User: How does an antibody grip a surface where long, charged arginines lie among hydrophobic side chains and exposed backbone? My target is a bacterial DUF2442 domain-containing protein, and my binder is an Fv, numbered sequentially along each chain.

Target: MSKTAYRIAAVAALPGSRLRVEYVGGNLIEVDLSELIAGSRAMSHLADAEQFAAVRVGDYGWTVVWDDDAEMSSDRLMEMALEQRGRTDALEFRRWQERNHLSLNAAAEAIGLTRRTVSQYRTGVRPVPRTVALACKGWEAERDHAPV

Starting design: VH: DVQLQESGPSLVKPSQTLSLTCSVTGDSITNNDWSWIRKFPGNRLEYMGYVDDEGDTDYNPSLKSRISITRDTSKNQYYLDLNSVTTEDTATYYCANGQLEYWGQGTLVTVSA VL: DIVLTQSPATLSVTPGNSVSLSCRASQSIIFNLHWYQQKSHESPRLLIKFADIRLSGIPSRFSGSGSGTDFTLSINSVETEDFGMYFCQQSDEYPYTFGGGTKLEIK

Computed backbone of the complex, before any changes:
Amino acid sequence: MSKTAYRIAAVAALPGSRLRVEYVGGNLIEVDLSELIAGSRAMSHLADAEQFAAVRVGDYGWTVVWDDDAEMSSDRLMEMALEQRGRTDALEFRRWQERNHLSLNAAAEAIGLTRRTVSQYRTGVRPVPRTVALACKGWEAERDHAPV
Amino acid sequence: DVQLQESGPSLVKPSQTLSLTCSVTGDSITNNDWSWIRKFPGNRLEYMGYVDDEGDTDYNPSLKSRISITRDTSKNQYYLDLNSVTTEDTATYYCANGQLEYWGQGTLVTVSA
Amino acid sequence: DIVLTQSPATLSVTPGNSVSLSCRASQSIIFNLHWYQQKSHESPRLLIKFADIRLSGIPSRFSGSGSGTDFTLSINSVETEDFGMYFCQQSDEYPYTFGGGTKLEIK
Repeated sequence: MSKTAYRIAAVAALPGSRLRVEYVGGNLIEVDLSELIAGSRAMSHLADAEQFAAVRVGDYGWTVVWDDDAEMSSDRLMEMALEQRGRTDALEFRRWQERNHLSLNAAAEAIGLTRRTVSQYRTGVRPVPRTVALACKGWEAERDHAPV
Repeated sequence: DVQLQESGPSLVKPSQTLSLTCSVTGDSITNNDWSWIRKFPGNRLEYMGYVDDEGDTDYNPSLKSRISITRDTSKNQYYLDLNSVTTEDTATYYCANGQLEYWGQGTLVTVSA
Repeated sequence: DIVLTQSPATLSVTPGNSVSLSCRASQSIIFNLHWYQQKSHESPRLLIKFADIRLSGIPSRFSGSGSGTDFTLSINSVETEDFGMYFCQQSDEYPYTFGGGTKLEIK
């Protein structure tokens, strides 16, 4: 998996408990954390704007961190951004790959794509076509009915 | 201080392959994505494609059958090959990082018989 | 491909006056819009990334605004070194595309 697509280069706190996250590969997302903060005892202190603004890049770009008790992974932030933008196409593709334990290469091979295309679908950079979504379902159906 | 510099011929004949080198200093090319962009006469800019930190490429569909971007990590260089050029490929060619923040100085390549 | 339309094509200004340059996208690109300056015989210089983030070393008289489809680069009190070409570029969707440019020239 390309580290530039998932490694965080910079993070900024925005008003309303939002983050702006820039990835090394040039992708930028905006994610609203207000519901997470409201619903999490571990992160509830981040409702205070001064504490929220202390966010920094951690773990060599694989997390954002506020303090010892509050951090979030790069992949979780990307997933939340996709959810908040209504990108169910990308989310379903990610879940198909993850529940079947497929690497980028294995997912590409399974449904006749390149590794780069799989990465673009997972990050939401490229819309997932209906045909690809059906190919993912068909792949599972064939696996479940294959003779042993 | 990341710096990029293009090198290669300034004149290429039609039907030949245009080949350029980008030399990168100040960081390893394995730490970023690296792009080629060209500027035509008349100030039109075209993004050509990139090679990523793992050596994978993605190309502008308008160039897909003619373009190749490769790299040599031991020399900290990456390359552009553009096949079957015509006079319409006359442009100033730039190398840049993936975010298009650091640019080379550019090299004018003229395609002429 | 996402088309970026810049206007005006040419903007003549007396130093000391302020100007605004427009970039319009053919579809929403959220905030994935970047502004470059290019002077004669130089490479493009990134001024503003992601609509409104000014890069380090760029004078504060440059600012960016907008989201979605309509974006503006503002130059407060234009200086003589500001004359040249200005391009917008989108990074929302591959392939990346550039606007046609605005030439900022001395009146």

Advisor: Burying a polar group costs it its water, so the binder has to supply a partner while also fitting the surface. All structures and binding effects here are computed, not measured.

At the start, acidic residues in heavy CDR-H2 meet the target's N-terminus and its helical R115 and R116. The light chain covers the strands bearing target R20, E22 and L28 and reaches target R85.

User: Is the light I30->V/light F31->L candidate worth synthesizing for tighter binding?

Advisor: Yes, it is predicted to bind better. Light V30 packs against target R85 as the isoleucine does. Light L31 keeps target L28 but trades I29 and E30 for R20, and light N32 gains a hydrogen bond to the target's L28 backbone. Heavy E54 also reaches target M1, while heavy Y50 loses its hydrogen bond to target R116. Smaller hydrophobic side chains may let the loop settle against the strand, though neither mutation is tested alone. Both carry forward into the running best.

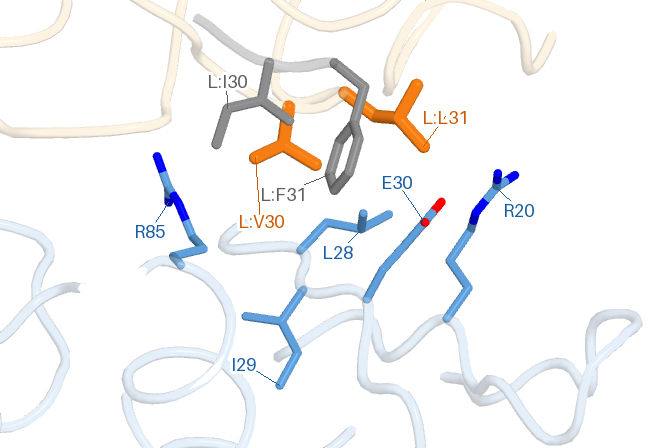
Light I30->V/light F31->L beside target R20, L28, I29, E30 and R85, with old side chains gray, new ones orange and target residues blue. In every panel, a dashed line is a polar contact in that particular model; the text goes by what most predictions agree on, which may be fewer bonds.

User: Does heavy E54->L/light E93->A reduce binding?

Advisor: Yes, predicted binding falls, so the running best stays. Heavy E54 forms a salt bridge with target R115 and hydrogen bonds to the backbone of target M1 and S2. Leucine can do neither and only rests against S2. Light A93 hardly reaches target V125 and P127, which the longer glutamate lies against. Either loss could explain the drop.

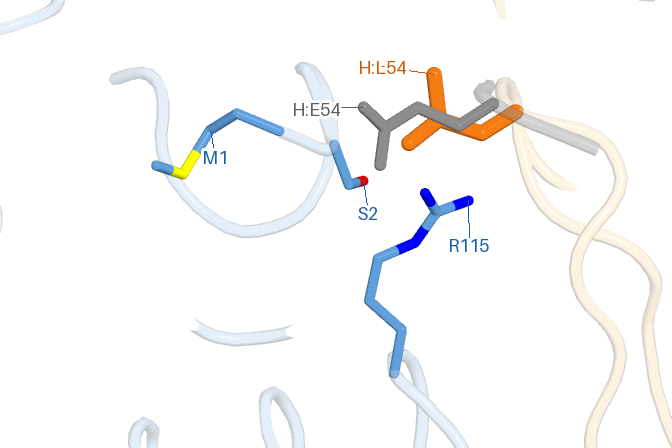
Heavy E54->L with target M1, S2 and R115.

User: Does light L31->N/light D52->Q compromise recognition?

Advisor: Yes, predicted recognition is far worse, with no reliable pose from which to read new contacts. In the running best, light L31 lies against target L28 and R20, and light D52 only grazes R20. A polar amide may suit that hydrophobic contact poorly, and glutamine removes a negative charge near the arginine. Neither is kept.

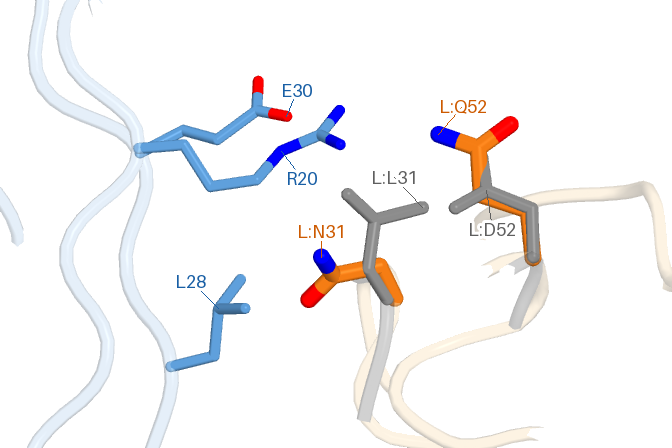
Light L31->N/light D52->Q, laid onto the earlier pose, with target R20, L28 and E30.

User: Can I order light S91->L/light E93->D without worrying about losing binding?

Advisor: No, binding is expected to drop sharply, and the complex has no dependable arrangement. Light S91 just brushes target G26 and N27, so leucine might crowd that spot. Aspartate at light 93 keeps the charge but shortens the chain that lies on target V125 and P127. Both explanations are inferences, and the running best stands.

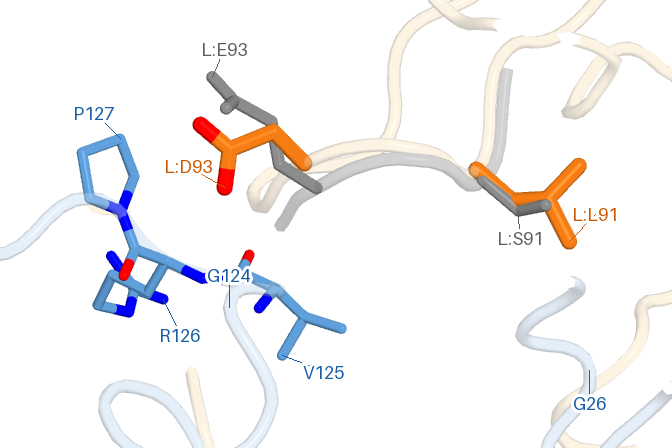
Light S91->L/light E93->D, laid onto the earlier pose, with target G26, V125 and P127.

User: Next on my panel, does heavy T57->I/light F50->E make the binder stick better?

Advisor: No, it is predicted to bind much worse, without a trustworthy pose, and is set aside. Heavy T57 has only a glancing contact with target R116, whereas light F50 spreads over target E22, G26 and L28. Replacing that ring with a carboxylate beside another glutamate is the likelier problem, though the pair cannot be separated.

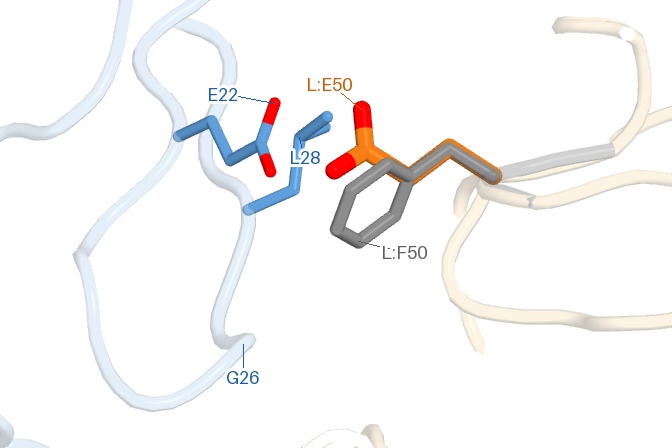
Light F50->E, laid onto the earlier pose, with target E22, G26 and L28.

User: Should heavy D56->N/light S28->N keep, gain or lose binding?

Advisor: It is predicted to lose a great deal, and its placement is uncertain. Heavy D56 pairs with target R115, and asparagine has a similar shape but no charge for that salt bridge. Light S28 bonds to target R85 through its backbone, which asparagine could in principle preserve. That casts more suspicion on the lost charge, without proving it. The running best is unchanged.

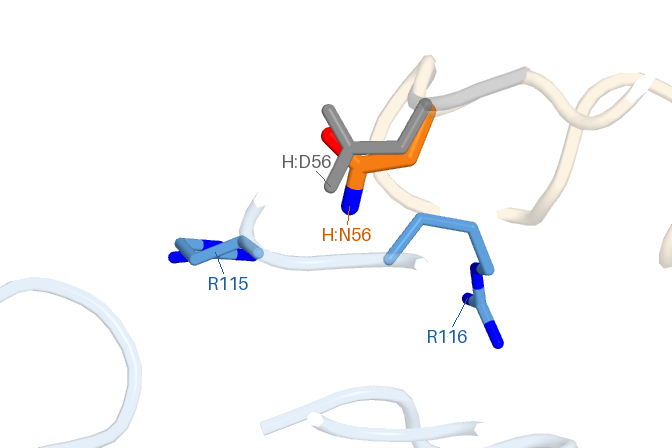
Heavy D56->N, laid onto the earlier pose, with target R115 and R116.

User: Is heavy D58->G/light L31->F worth making?

Advisor: No, its predicted binding is far weaker, so it is dropped. Heavy D58 hydrogen bonds to target Q120 and forms a salt bridge with R126, while glycine holds no lasting contact. The restored light F31 touches target R20 and L28 just as leucine does, which points toward the glycine. Heavy D33 also leaves target T4 for R116, and heavy D53 loses its hydrogen bond to target S2.

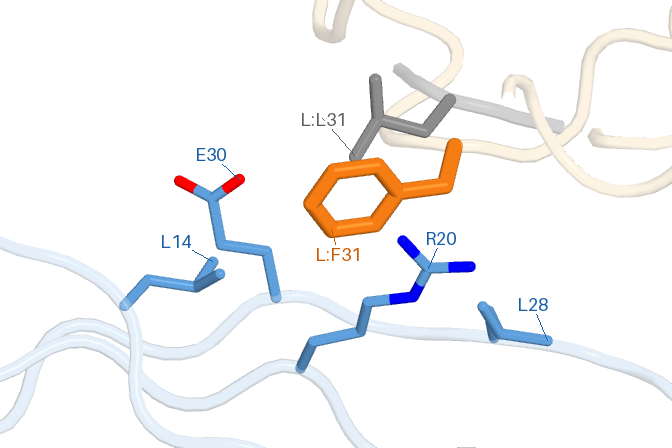
Light L31->F with target L14, R20, L28 and E30.

User: Does light S28->P/light E93->M reduce binding?

Advisor: No, predicted binding increases, and this candidate becomes the running best. The contacts barely explain it: light P28 keeps the backbone hydrogen bond to target R85, and light M93 still lies on target V125 and P127. Proline may stiffen the loop, and methionine offers those hydrophobic residues a long side chain with no charge to bury. Either or both could help.

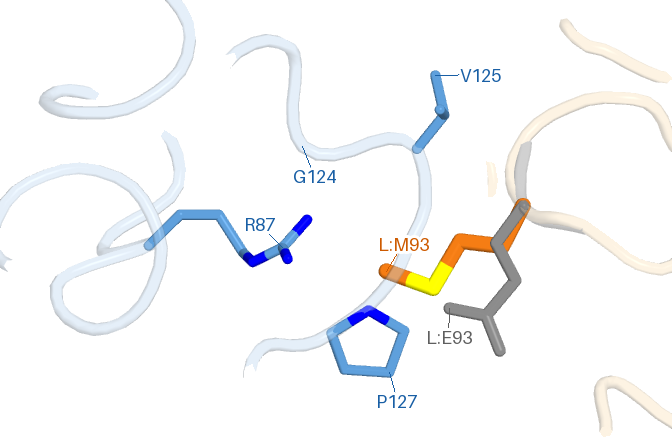
Light E93->M with target R87, G124, V125 and P127.

User: Does light S91->Y compromise recognition?

Advisor: Yes, severely, according to the prediction, so serine stays. Serine skims target G26 and N27, and the much larger tyrosine only skims N27. Light N32 and F50 gain contact with N27, but heavy D33 loses target T4 and heavy D53 loses its bond to the target's K3 backbone. Bulk here seems to disturb how the whole Fv sits, which would also fit the earlier leucine candidate.

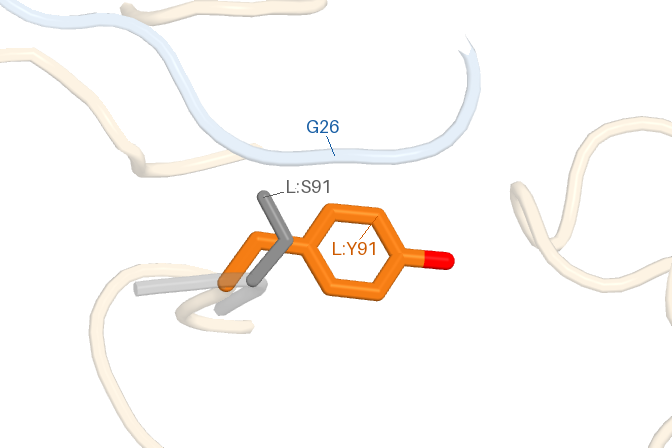
Light S91->Y beside target G26.

User: Can I order heavy D58->Y/light I53->G without losing binding?

Advisor: No, binding is expected to drop, and neither mutation carries forward. Heavy Y58 leans on target R126 but gives up the salt bridge and the hydrogen bond to target Q120. Light 53 has no persistent target contact either way. The pose shifts, with heavy D33 again leaving target T4 for R116. As with glycine at heavy 58, losing the aspartate plausibly unsettles the heavy chain.

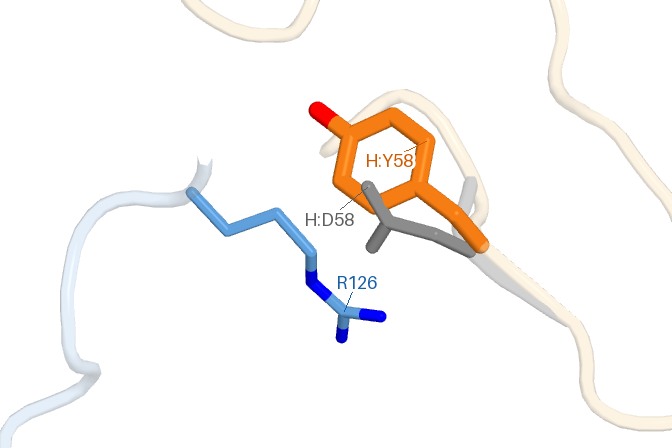
Heavy D58->Y with target R126, the old binder laid onto the new pose.

User: Does light V30->S/light D92->L make the binder stick better?

Advisor: No, predicted binding is much worse, and no convincing pose emerges. Light V30 packs against target E30 and R85, and light D92 forms a salt bridge with that same arginine. This candidate shrinks the packing surface and removes the charge, so R85 probably loses support from both. The running best holds.

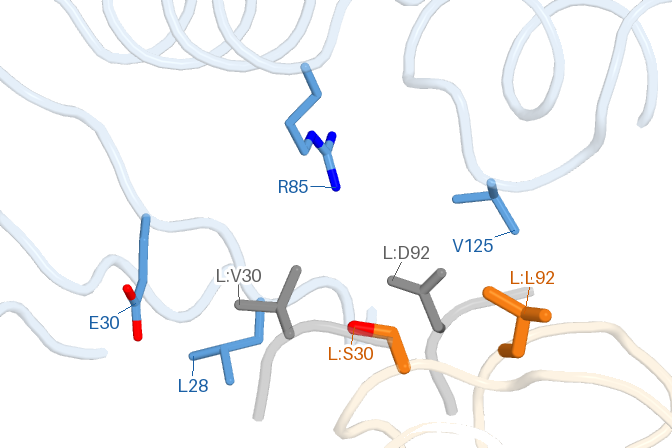
Light V30->S/light D92->L with target L28, E30, R85 and V125.

User: Is light P28->E/light V30->K expected to keep, gain or lose binding?

Advisor: It is expected to lose heavily, with its position unresolved, so it goes no further. Glutamate near target R85 and lysine near target E30 look complementary on paper. However, light V30 also touches R85, which could repel a lysine, and replacing light P28 may loosen the backbone that bonds to that arginine.

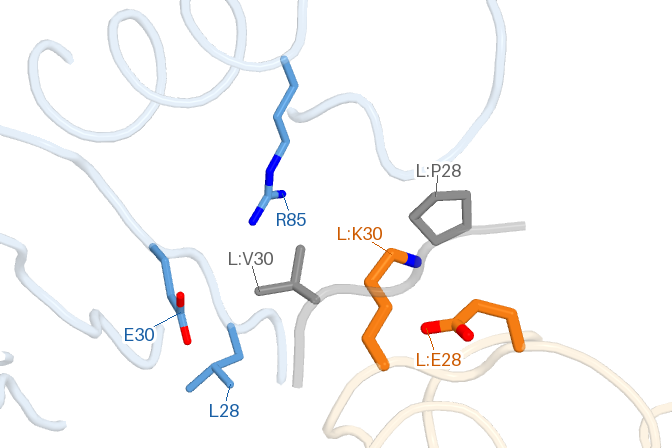
Light P28->E/light V30->K with target L28, E30 and R85.

User: Is light D92->S worth synthesizing?

Advisor: No, it is predicted to bind far worse, so aspartate stays. The salt bridge to target R85 disappears, and serine merely grazes target V125. Light P28 also loses its bond to R85, light L31 leaves target R20, and light N32 releases the target's L28 backbone. Heavy Y50 regains a hydrogen bond to target R116, which does not compensate. This single mutation suggests that the salt bridge holds the neighboring CDR-L1 in place.

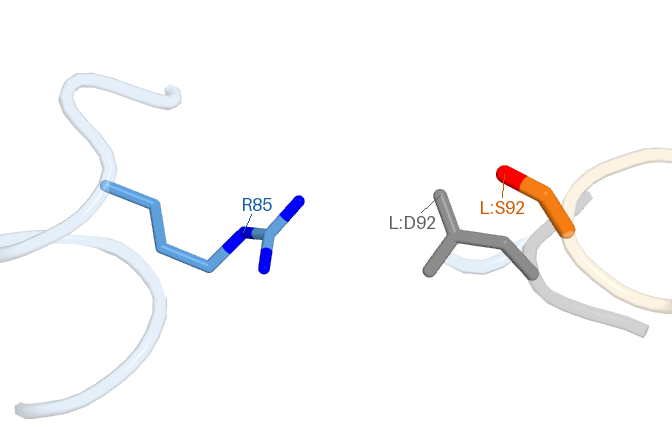
Light D92->S with target R85.

User: Does heavy Y50->S reduce binding?

Advisor: No, predicted binding rises, and the mutation joins the running best. The tyrosine hydrogen bonds to target Q120, whereas serine bonds to target R116, with the backbone taking part too. Heavy D56 gains a backbone hydrogen bond to R116, and both heavy D56 and D58 now pack against it. Removing the ring seems to give the arginine room to nestle into CDR-H2.

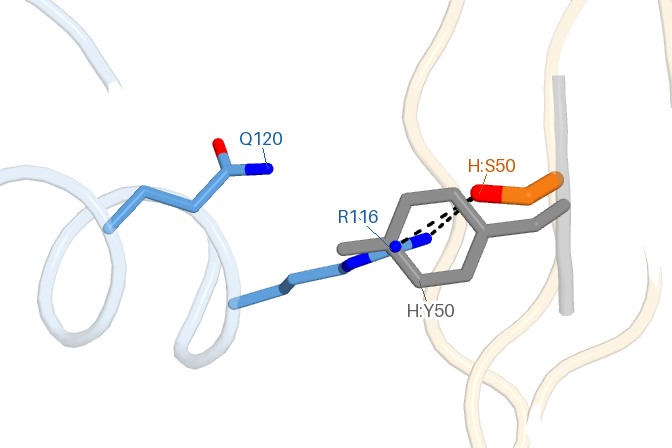
Heavy Y50->S with target R116 and Q120.

User: Which design is best overall, and what does this target want?

Advisor: The best carries heavy Y50->S and light S28->P/I30->V/F31->L/E93->M. It is predicted to bind far better than the start, with a confidently modelled interface.

Final design: VH: DVQLQESGPSLVKPSQTLSLTCSVTGDSITNNDWSWIRKFPGNRLEYMGSVDDEGDTDYNPSLKSRISITRDTSKNQYYLDLNSVTTEDTATYYCANGQLEYWGQGTLVTVSA VL: DIVLTQSPATLSVTPGNSVSLSCRASQPIVLNLHWYQQKSHESPRLLIKFADIRLSGIPSRFSGSGSGTDFTLSINSVETEDFGMYFCQQSDMYPYTFGGGTKLEIK

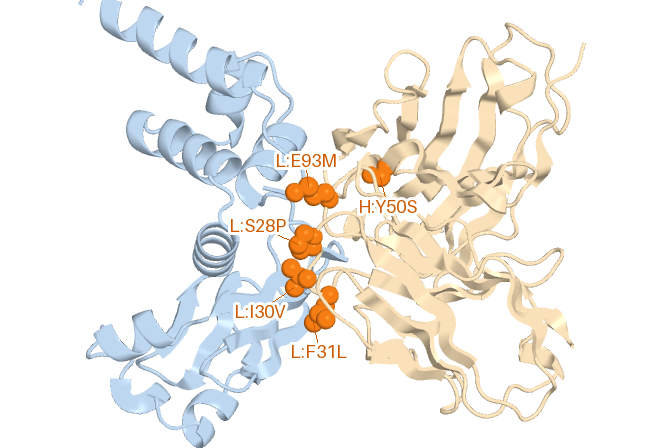
The final complex, with the target pale blue, the binder pale orange and side chains that differ from the start as orange spheres.

The predictions favor acidic partners for the target's arginines, most clearly light D92 for R85. Heavy D52, E54 and D58 likewise pair with target R116, R115 and R126, while heavy D33 and D53 hold the target's N-terminus. Heavy D56 also looks worth keeping, and a small polar residue at heavy 50 suits target R116.

On the light chain, they favor hydrophobic packing: V30 against target E30 and R85, L31 and F50 around target L28, and M93 on target V125 and P127, with proline at light 28 supporting a backbone bond to R85. These preferences come from paired mutations and are less certain.

They argue against neutralizing the salt-bridging acids, adding bulk at light 91, or putting polar or charged side chains at light 30, 31 and 50.